# Designing a nanobody against YusO

Target sequence: MALQNMRVVMRAAQRHSAQIEKQCGVSGAQLWVMQELLERPGLRMGELAGKMSIHQTTASNLVDALVKKSYVRKARDQPDQRVVTLTLTLEGQAVIAGAPQPARGLLPSALSQLDAASLARLNQGLSALLAVIAPDDRQAGMQPFPFTM

Starting nanobody sequence: QVQLQQSGGGLVQAGGSLRLSCAASGRGFTIEEEGWFRQAPGKEREFVGGIDVEEGKATYADSVRGRFTISRDDAKATVYLQMNSLKPEDTAVYYCATLVLIRDGRRRYYRFIWGQGTQVTVSS

Predicted structure:
Amino acid sequence: MALQNMRVVMRAAQRHSAQIEKQCGVSGAQLWVMQELLERPGLRMGELAGKMSIHQTTASNLVDALVKKSYVRKARDQPDQRVVTLTLTLEGQAVIAGAPQPARGLLPSALSQLDAASLARLNQGLSALLAVIAPDDRQAGMQPFPFTM
Amino acid sequence: QVQLQQSGGGLVQAGGSLRLSCAASGRGFTIEEEGWFRQAPGKEREFVGGIDVEEGKATYADSVRGRFTISRDDAKATVYLQMNSLKPEDTAVYYCATLVLIRDGRRRYYRFIWGQGTQVTVSS
């Protein structure tokens, strides 16, 4: 049951990410950035990284790719020009308006919809599995899923 | 607050030109980006082009690149869309759109503001 469930979950998430890339021309992780900026225009890089549970350098790389595509712009706060804020461009807003839902990605959205008790049970199961696997890259958890990059 | 007033538009033959204008008025805001969208009957609204106010750099949808040009007159708080070599498929309602930073006391927030729309019809 658990193996079959994991296969179903992963296949659904990969298909959703592929649909995003086909319809929007951006990666799933890039679309997640755009969704966060749609909801909170003017986020700082650290705030964005926190909302996505990723390293700030990873967030910066995703943002820079979107700046190159002209979907995101960086602005400086006028009283403190060392503060850089992030917003969608008009073109970026058009892209995400037509995007497949959920724009954060299937798994991040689904996890946010679980009640606290269900999420806690899932975390206990995942922790047990991680103890058996004993992975040597603990930093992998602060990266987006590989299929959304 | 901020209000957008569009002007221009109308009927033109294929190969012709039109210039659309969008003037911003009001107080308590800073314009960050200005641009244009269009919506043909039965289609979704699509991006036409935008210009970053600080950098002055414009971007365009592939369908209009080389034919349409965005410019600004900072003194009049007005953005223009110069449309050349018009085709029947350019027929649509054109909307200006503006990303503004609103300053209300200590609060700062961004908002997208839309114009009322103007009809452009290109006959064959």
């Amino acid at each position: 049951m658990a193996l079959q469930n994991m296969r179903v979950v992963m296949r659904a998430a990969q298909r959703h990410s592929a649909q995003i890339e086909k319809q929007c021309g951006v990666s799933g992780a890039q679309l997640w950035v755009m969704q966060e900026l749609l909801e909170r225009p003017g986020l700082r890089m650290g705030e964005l990284a926190g909302k996505m549970s990723i390293h700030q350098t990873t967030a910066s790389n995703l943002v820079d790719a979107l700046v190159k595509k002209s979907y995101v712009r960086k602005a400086r706060d006028q009283p403190d020009q060392r503060v850089v804020t992030l917003t969608l461009t008009l073109e970026g807003q058009a892209v995400i308006a037509g995007a497949p839902q959920p724009a954060r990605g299937l798994l991040p959205s689904a996890l946010s919809q679980l009640d606290a008790a269900s999420l806690a049970r899932l975390n206990q199961g995942l922790s047990a599995l991680l103890a058996v696997i004993a992975p040597d890259d603990r930093q992998a958890g602060m990266q987006p899923f590989p299929f959304t990059m | 607050q901020v209000q957008l007033q569009q002007s221009g538009g109308g009927l033109v033959q294929a190969g012709g030109s039109l210039r659309l204008s969008c003037a911003a008025s009001g107080r308590g805001f800073t314009i960050e980006e200005e641009g244009w969208f269009r919506q043909a009957p039965g289609k979704e609204r699509e991006f036409v082009g935008g210009i970053d106010v600080e950098e002055g750099k414009a971007t365009y949808a592939d369908s209009v690149r080389g034919r349409f040009t965005i410019s600004r007159d900072d003194a009049k708080a007005t953005v223009y869309l110069q449309m050349n070599s018009l085709k029947p498929e350019d027929t649509a309602v054109y909307y200006c759109a503006t990303l503004v930073l609103i300053r209300d006391g200590r609060r700062r927030y961004y908002r997208f503001i839309w114009g009322q729309g103007t009809q452009v019809t290109v006959s064959s």

The target is the putative HTH-type transcriptional regulator YusO from Janthinobacterium, or possibly one domain of it. The site includes helical residues Leu90, Glu91, Gln93 and Ala94, strand residues such as Arg73, Thr85 and Thr87, and loop residues such as Pro41, Gly42, Thr89 and Asp77 to Pro79.

All structures and binding outcomes here are computed rather than measured. Numbering is sequential along each chain and follows no antibody scheme. Every substitution is in the binder, and each trial is made on the running best and compared with it.

## CDR1 and the target's Leu90 patch

Does E34T give better predicted affinity than the starting design has? No, poorer. The binder's Glu34 only grazes target Leu90, and threonine does the same, so the contacts do not explain the loss.

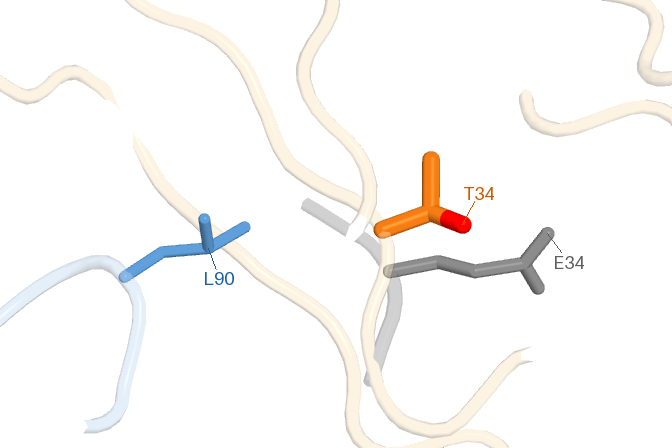
E34T beside target Leu90, with the old side chain gray, the new one orange and target residues blue. These views use one predicted model apiece and draw its polar contacts as dashes; the description keeps to bonds found in a majority of the models.

Is I31T predicted to be favourable or unfavourable for binding? Favourable, and it gives the new running best. Neither isoleucine nor threonine at this CDR1 position keeps a steady contact with the target. The smaller, more polar side chain may help indirectly, perhaps through the loop's shape.

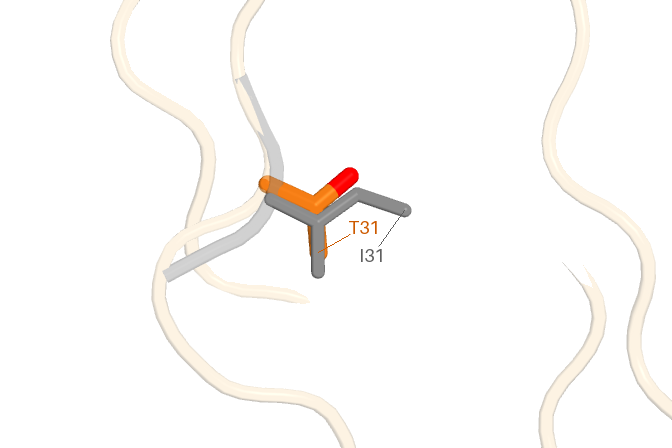
I31T, with no target residue close enough to draw.

Would E33Y/A97Y/Y110F be worth keeping? No, predicted binding declines sharply. In the running best, Glu33 lies against target Thr89 and Leu90 and hydrogen bonds to the Leu90 backbone. In CDR3, Ala97 also meets Leu90, while Tyr110 covers target Pro41, Gly42 and Thr87 and hydrogen bonds to Thr85. The variant cannot be placed reliably on the target. Two new rings may crowd Leu90, and phenylalanine lacks the hydroxyl, but these effects cannot be separated.

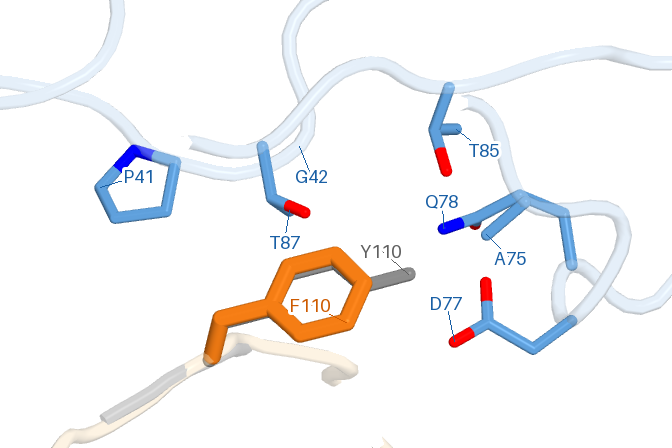
Y110F laid onto the earlier pose, among target residues including Pro41, Gly42, Thr85 and Thr87.

Does E33D leave modelled binding better or worse? Far worse, again with no dependable docking position. Aspartate keeps the charge but is one carbon shorter, which suggests that binder position 33 needs the length to reach the target's Leu90 backbone.

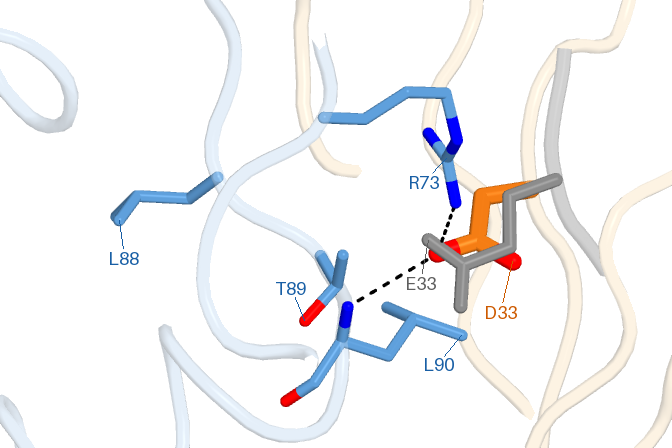
E33D near target Arg73, Leu88, Thr89 and Leu90.

## The target's Arg73 and Asp77

Does D52E/R108T/Y110Q improve predicted affinity? No, it is poorer, and the binder shifts. In CDR2, Glu52 keeps aspartate's salt bridge to target Arg73. In CDR3, Thr108 gives up arginine's hold on the target's Asp77 backbone and Pro79, and only brushes Pro41. Gln110 keeps Pro41 but trades tyrosine's other contacts for hydrogen bonds to target Gln93 and the Leu88 backbone. The binder's Leu99 settles against target Thr89 and Leu90, yet the new contacts apparently do not repay the losses.

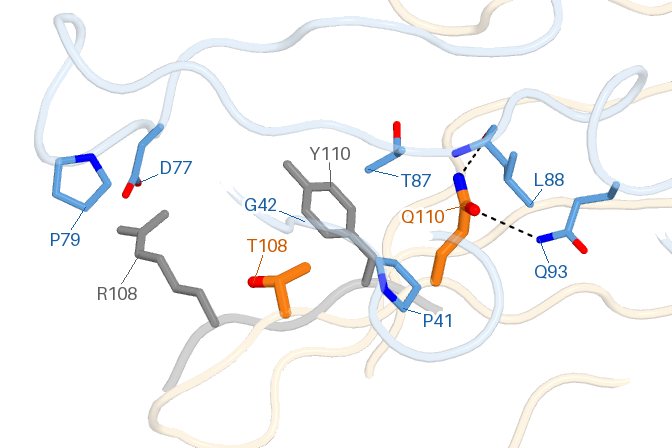
Y110Q and R108T with target residues including Pro41, Asp77, Pro79, Leu88 and Gln93.

Is E32K favourable in the predictions? Yes, and it is carried forward. The binder's Glu32 forms a salt bridge with target Arg73 but sits close to the like-charged Asp77. Lysine turns that likely repulsion into a salt bridge with Asp77. The binder's Glu33 now pairs with Arg73, and its Arg108 gains a backbone hydrogen bond to target Gln78. Reversing the charge seems to suit both target residues once a neighbour takes over the old pairing.

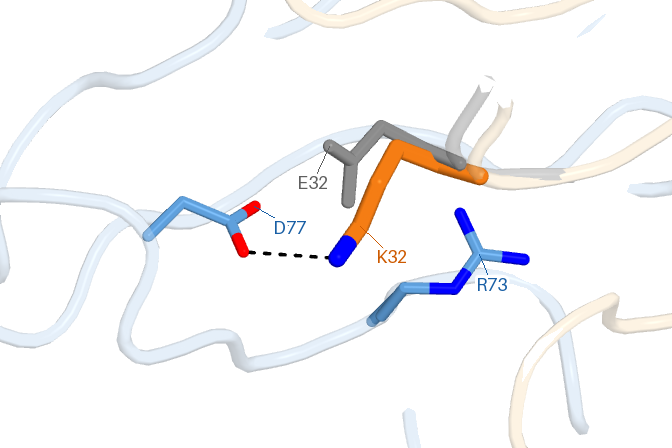
E32K with target Arg73 and Asp77.

If R108K were adopted, would it help? No, computed binding falls steeply. The binder's Arg108 rests along target Gln78 and Pro79 and hydrogen bonds with Gln78 and the Asp77 backbone. Lysine keeps only the Asp77 bond. Positive charge is apparently not enough, and arginine's broad, flat tip may fit this loop better.

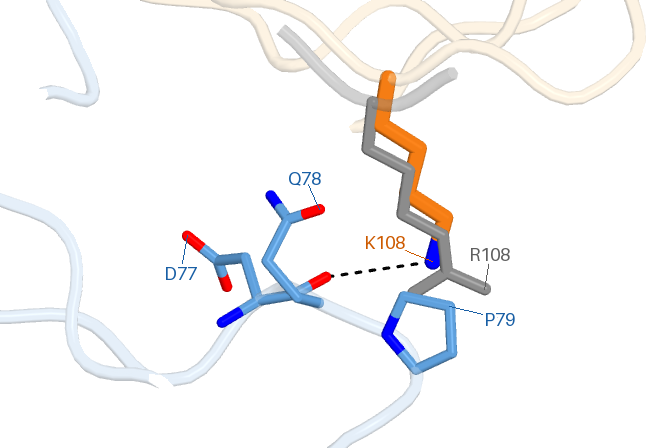
R108K beside target Asp77, Gln78 and Pro79.

## The target's helix and neighbouring loops

Is modelled binding better or worse with G35A? Worse. The binder's Gly35 scarcely reaches target Leu90. Alanine makes firm contact, but the framework's Phe47 loses its own contact with that leucine. Even a methyl group may be enough to disturb the fit.

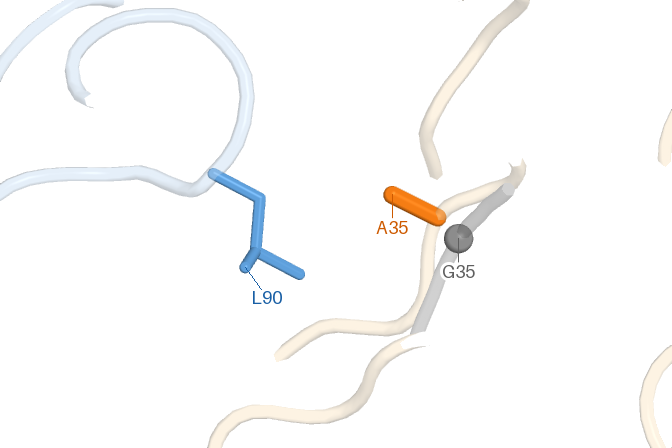
G35A beside target Leu90.

Does L99P/Y110D/F112L raise predicted affinity? No, it is much poorer, and the pose moves. Of these CDR3 residues, Asp110 retains only target Pro41, losing tyrosine's wider contacts and its hydrogen bonds to Asp77 and Thr85. Leu112 meets target Leu90 and Gln93 as phenylalanine does, and position 99 stays marginal. The binder's Glu33 and Ala97 also lose their packing against target Arg73 and Leu90, respectively. Losing the tyrosine is a plausible cause, though proline could also distort the loop.

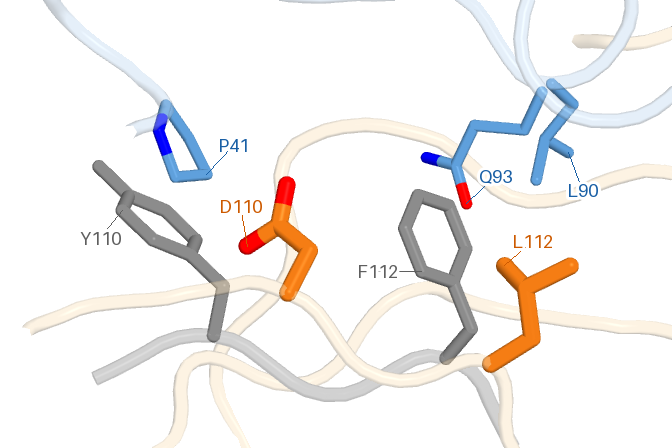
Y110D and F112L, with the old binder laid onto the new pose, near target Pro41, Leu90 and Gln93.

Is T59D predicted to be favourable or unfavourable? Neither; it looks neutral and is not kept. Thr59 in CDR2 lightly touches target Glu91, and aspartate puts a like charge nearby. Solvent may soften the repulsion at this edge of the interface.

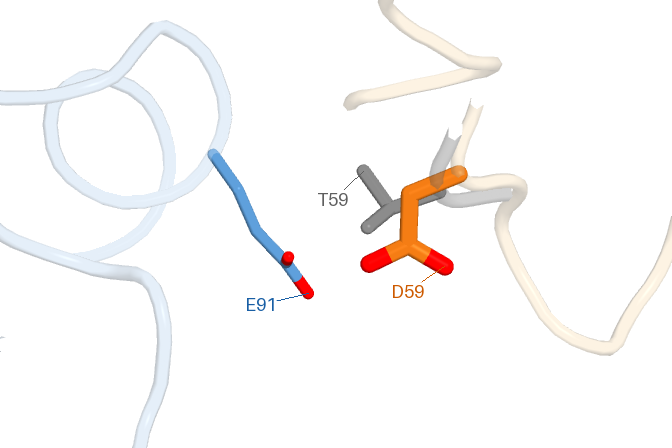
T59D near target Glu91.

Is R108E worth adopting? No, predicted binding declines. Glutamate only skims target Asp77 and Gln78, losing arginine's hydrogen bonds and packing. This again suggests that the fit to the loop matters, although the contacts do not explain why lysine fares worse still.

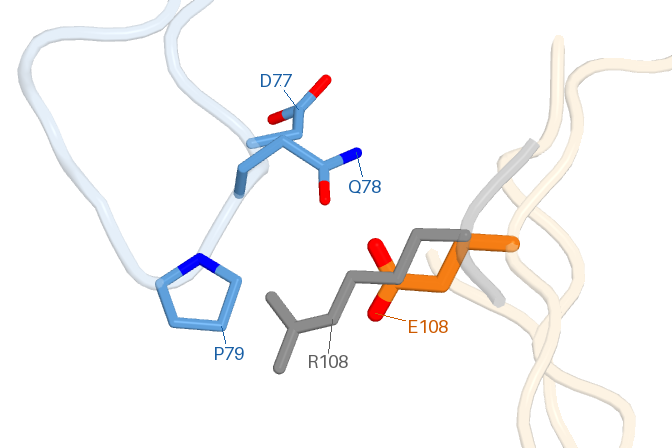
R108E beside target Asp77, Gln78 and Pro79.

## CDR2 and CDR3 across the site

Does E54D/R107L/F112T leave modelled binding better or worse? Better, and all three substitutions enter the running best. In CDR2, Glu54 has no steady contact, whereas Asp54 forms a salt bridge with target Arg73. Thr112 exchanges phenylalanine's packing against target Leu90 and Gln93 for a hydrogen bond to Gln93. Binder position 107 makes no lasting contact either way, and Arg108 loses its bond to the target's Asp77 backbone. The new polar contacts may account for the gain, but no single substitution can be credited.

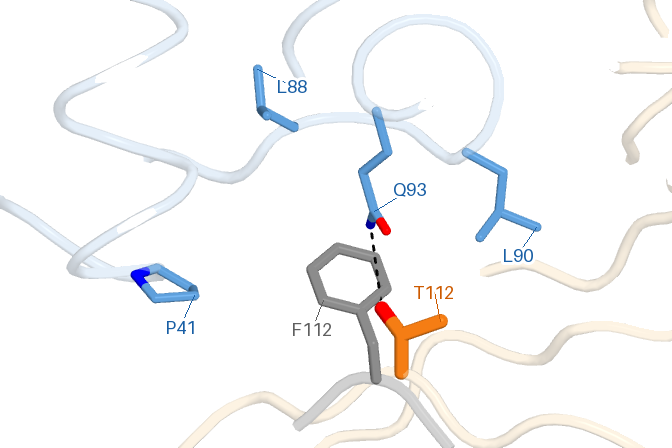
F112T with target Pro41, Leu88, Leu90 and Gln93.

Does D52N/R108K/Y110L give better predicted affinity? No, far poorer. Asn52 reduces the salt bridge with target Arg73 to a faint touch, and Lys108 has little hold on the target's Asp77 to Pro79 loop. Leu110 still meets target Pro41 and Thr87 but cannot make tyrosine's hydrogen bonds. R108K is costly alone in an earlier trial, so it probably contributes here.

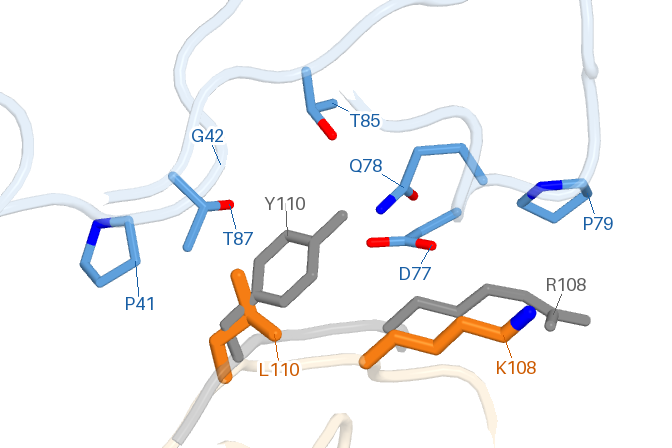
Y110L and R108K with target residues including Pro41, Asp77, Pro79 and Thr87.

What is the predicted effect of D54F/L101F/Y110D? It is strongly unfavourable. Phe54 loses the salt bridge to target Arg73, and Phe101 in CDR3 loses leucine's contact with target Asp77. Asp110 keeps Pro41 and hydrogen bonds to Thr87 but lets go of Gly42, Asp77 and Thr85. The binder's Lys32 swaps its Asp77 salt bridge for a hydrogen bond to Thr87, and Arg108 leaves Pro79. The damage appears spread across the interface.

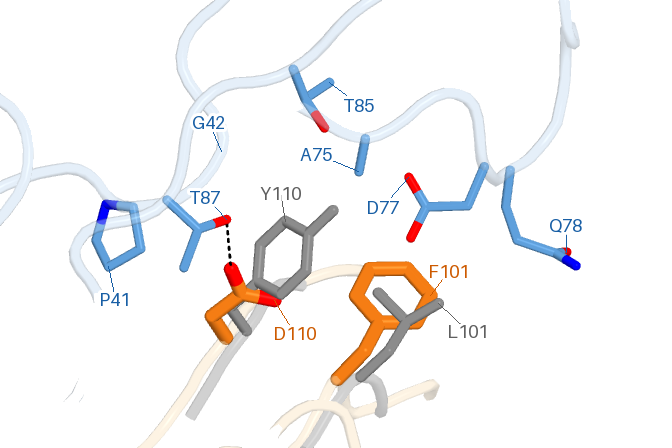
Y110D and L101F with target residues including Pro41, Asp77, Thr85 and Thr87.

Would E33Q/L99A/Y110L be worth keeping? No, computed binding declines. Gln33 preserves glutamate's contacts with target Thr89 and Leu90, including the backbone hydrogen bond, consistent with length mattering there. Binder position 99 remains marginal. Leu110 keeps only target Thr87, making it the likeliest, though unproven, source of the loss.

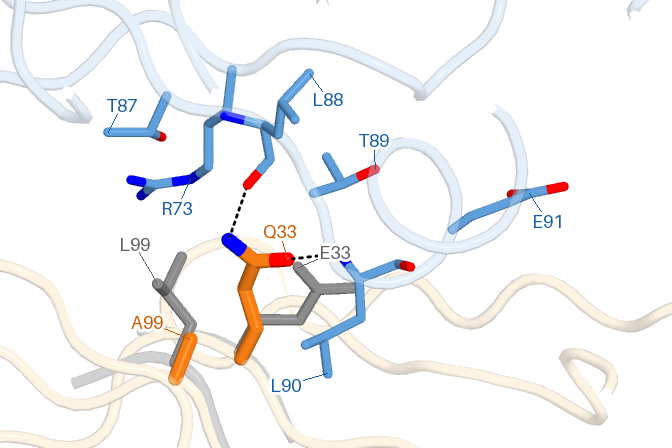
E33Q and L99A near target residues including Arg73, Thr87, Thr89 and Leu90.

Is modelled binding better or worse with D52Q? Neither; it looks about equal, and Asp52 stays. Glutamine replaces the salt bridge to target Arg73 with a hydrogen bond. That may suffice while the binder's Asp54 offers a negative charge nearby.

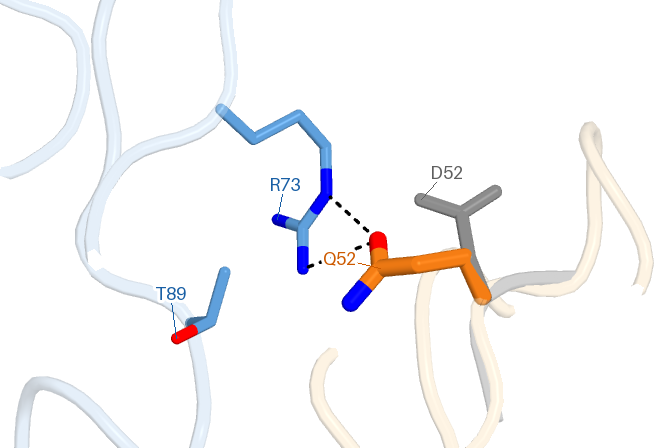
D52Q near target Arg73 and Thr89.

Does F29Y/A58I/R103F improve predicted affinity? No, it is about equal, and the running best stands. These positions, one in each CDR, make no steady target contact before or after. The binder's Lys57 gains a hydrogen bond to target Ser70, and Arg108 regains its bond to the Asp77 backbone, without evident benefit.

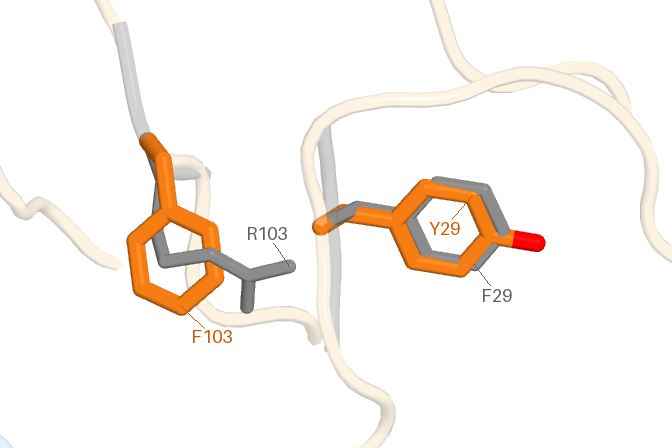
F29Y and R103F, with no target residue close enough to draw.

## What the target wants from a binder

The best design overall carries I31T/E32K/E54D/R107L/F112T. It is predicted to bind far better than the start, with a confidently modelled interface.

Final sequence: QVQLQQSGGGLVQAGGSLRLSCAASGRGFTTKEEGWFRQAPGKEREFVGGIDVDEGKATYADSVRGRFTISRDDAKATVYLQMNSLKPEDTAVYYCATLVLIRDGRLRYYRTIWGQGTQVTVSS

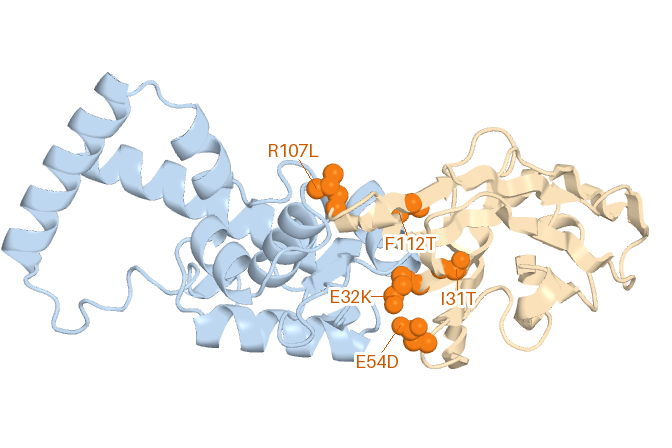
The final complex, with the target pale blue, the binder pale orange and side chains that differ from the start as orange spheres.

The predictions favour a close hydrophobic fit around target Leu90, supplied by the binder's Phe37, Phe47 and Ala97, with glycine left at position 35. Binder position 33 seems to need a polar side chain of glutamate's length to reach the Leu90 backbone.

Target Asp77 is best met by the binder's Lys32, despite Arg73 lying close, with Leu101 alongside. Target Arg73 pairs with the binder's Asp52 and Asp54, though glutamine serves about as well at 52.

In CDR3, the predictions favour Arg108 along target Gln78 and Pro79, and Tyr110 spanning Pro41, Gly42 and Thr87 while hydrogen bonding to Asp77 and Thr85. Every variant lacking that tyrosine fares worse, though each carries other substitutions too. The binder's Thr112 offers a hydrogen bond to target Gln93, and Thr31 and Glu34 are preferred for reasons the contacts do not reveal.

The predictions argue against crowding target Leu90, shortening the binder's Glu33, or replacing its Arg108, even with lysine.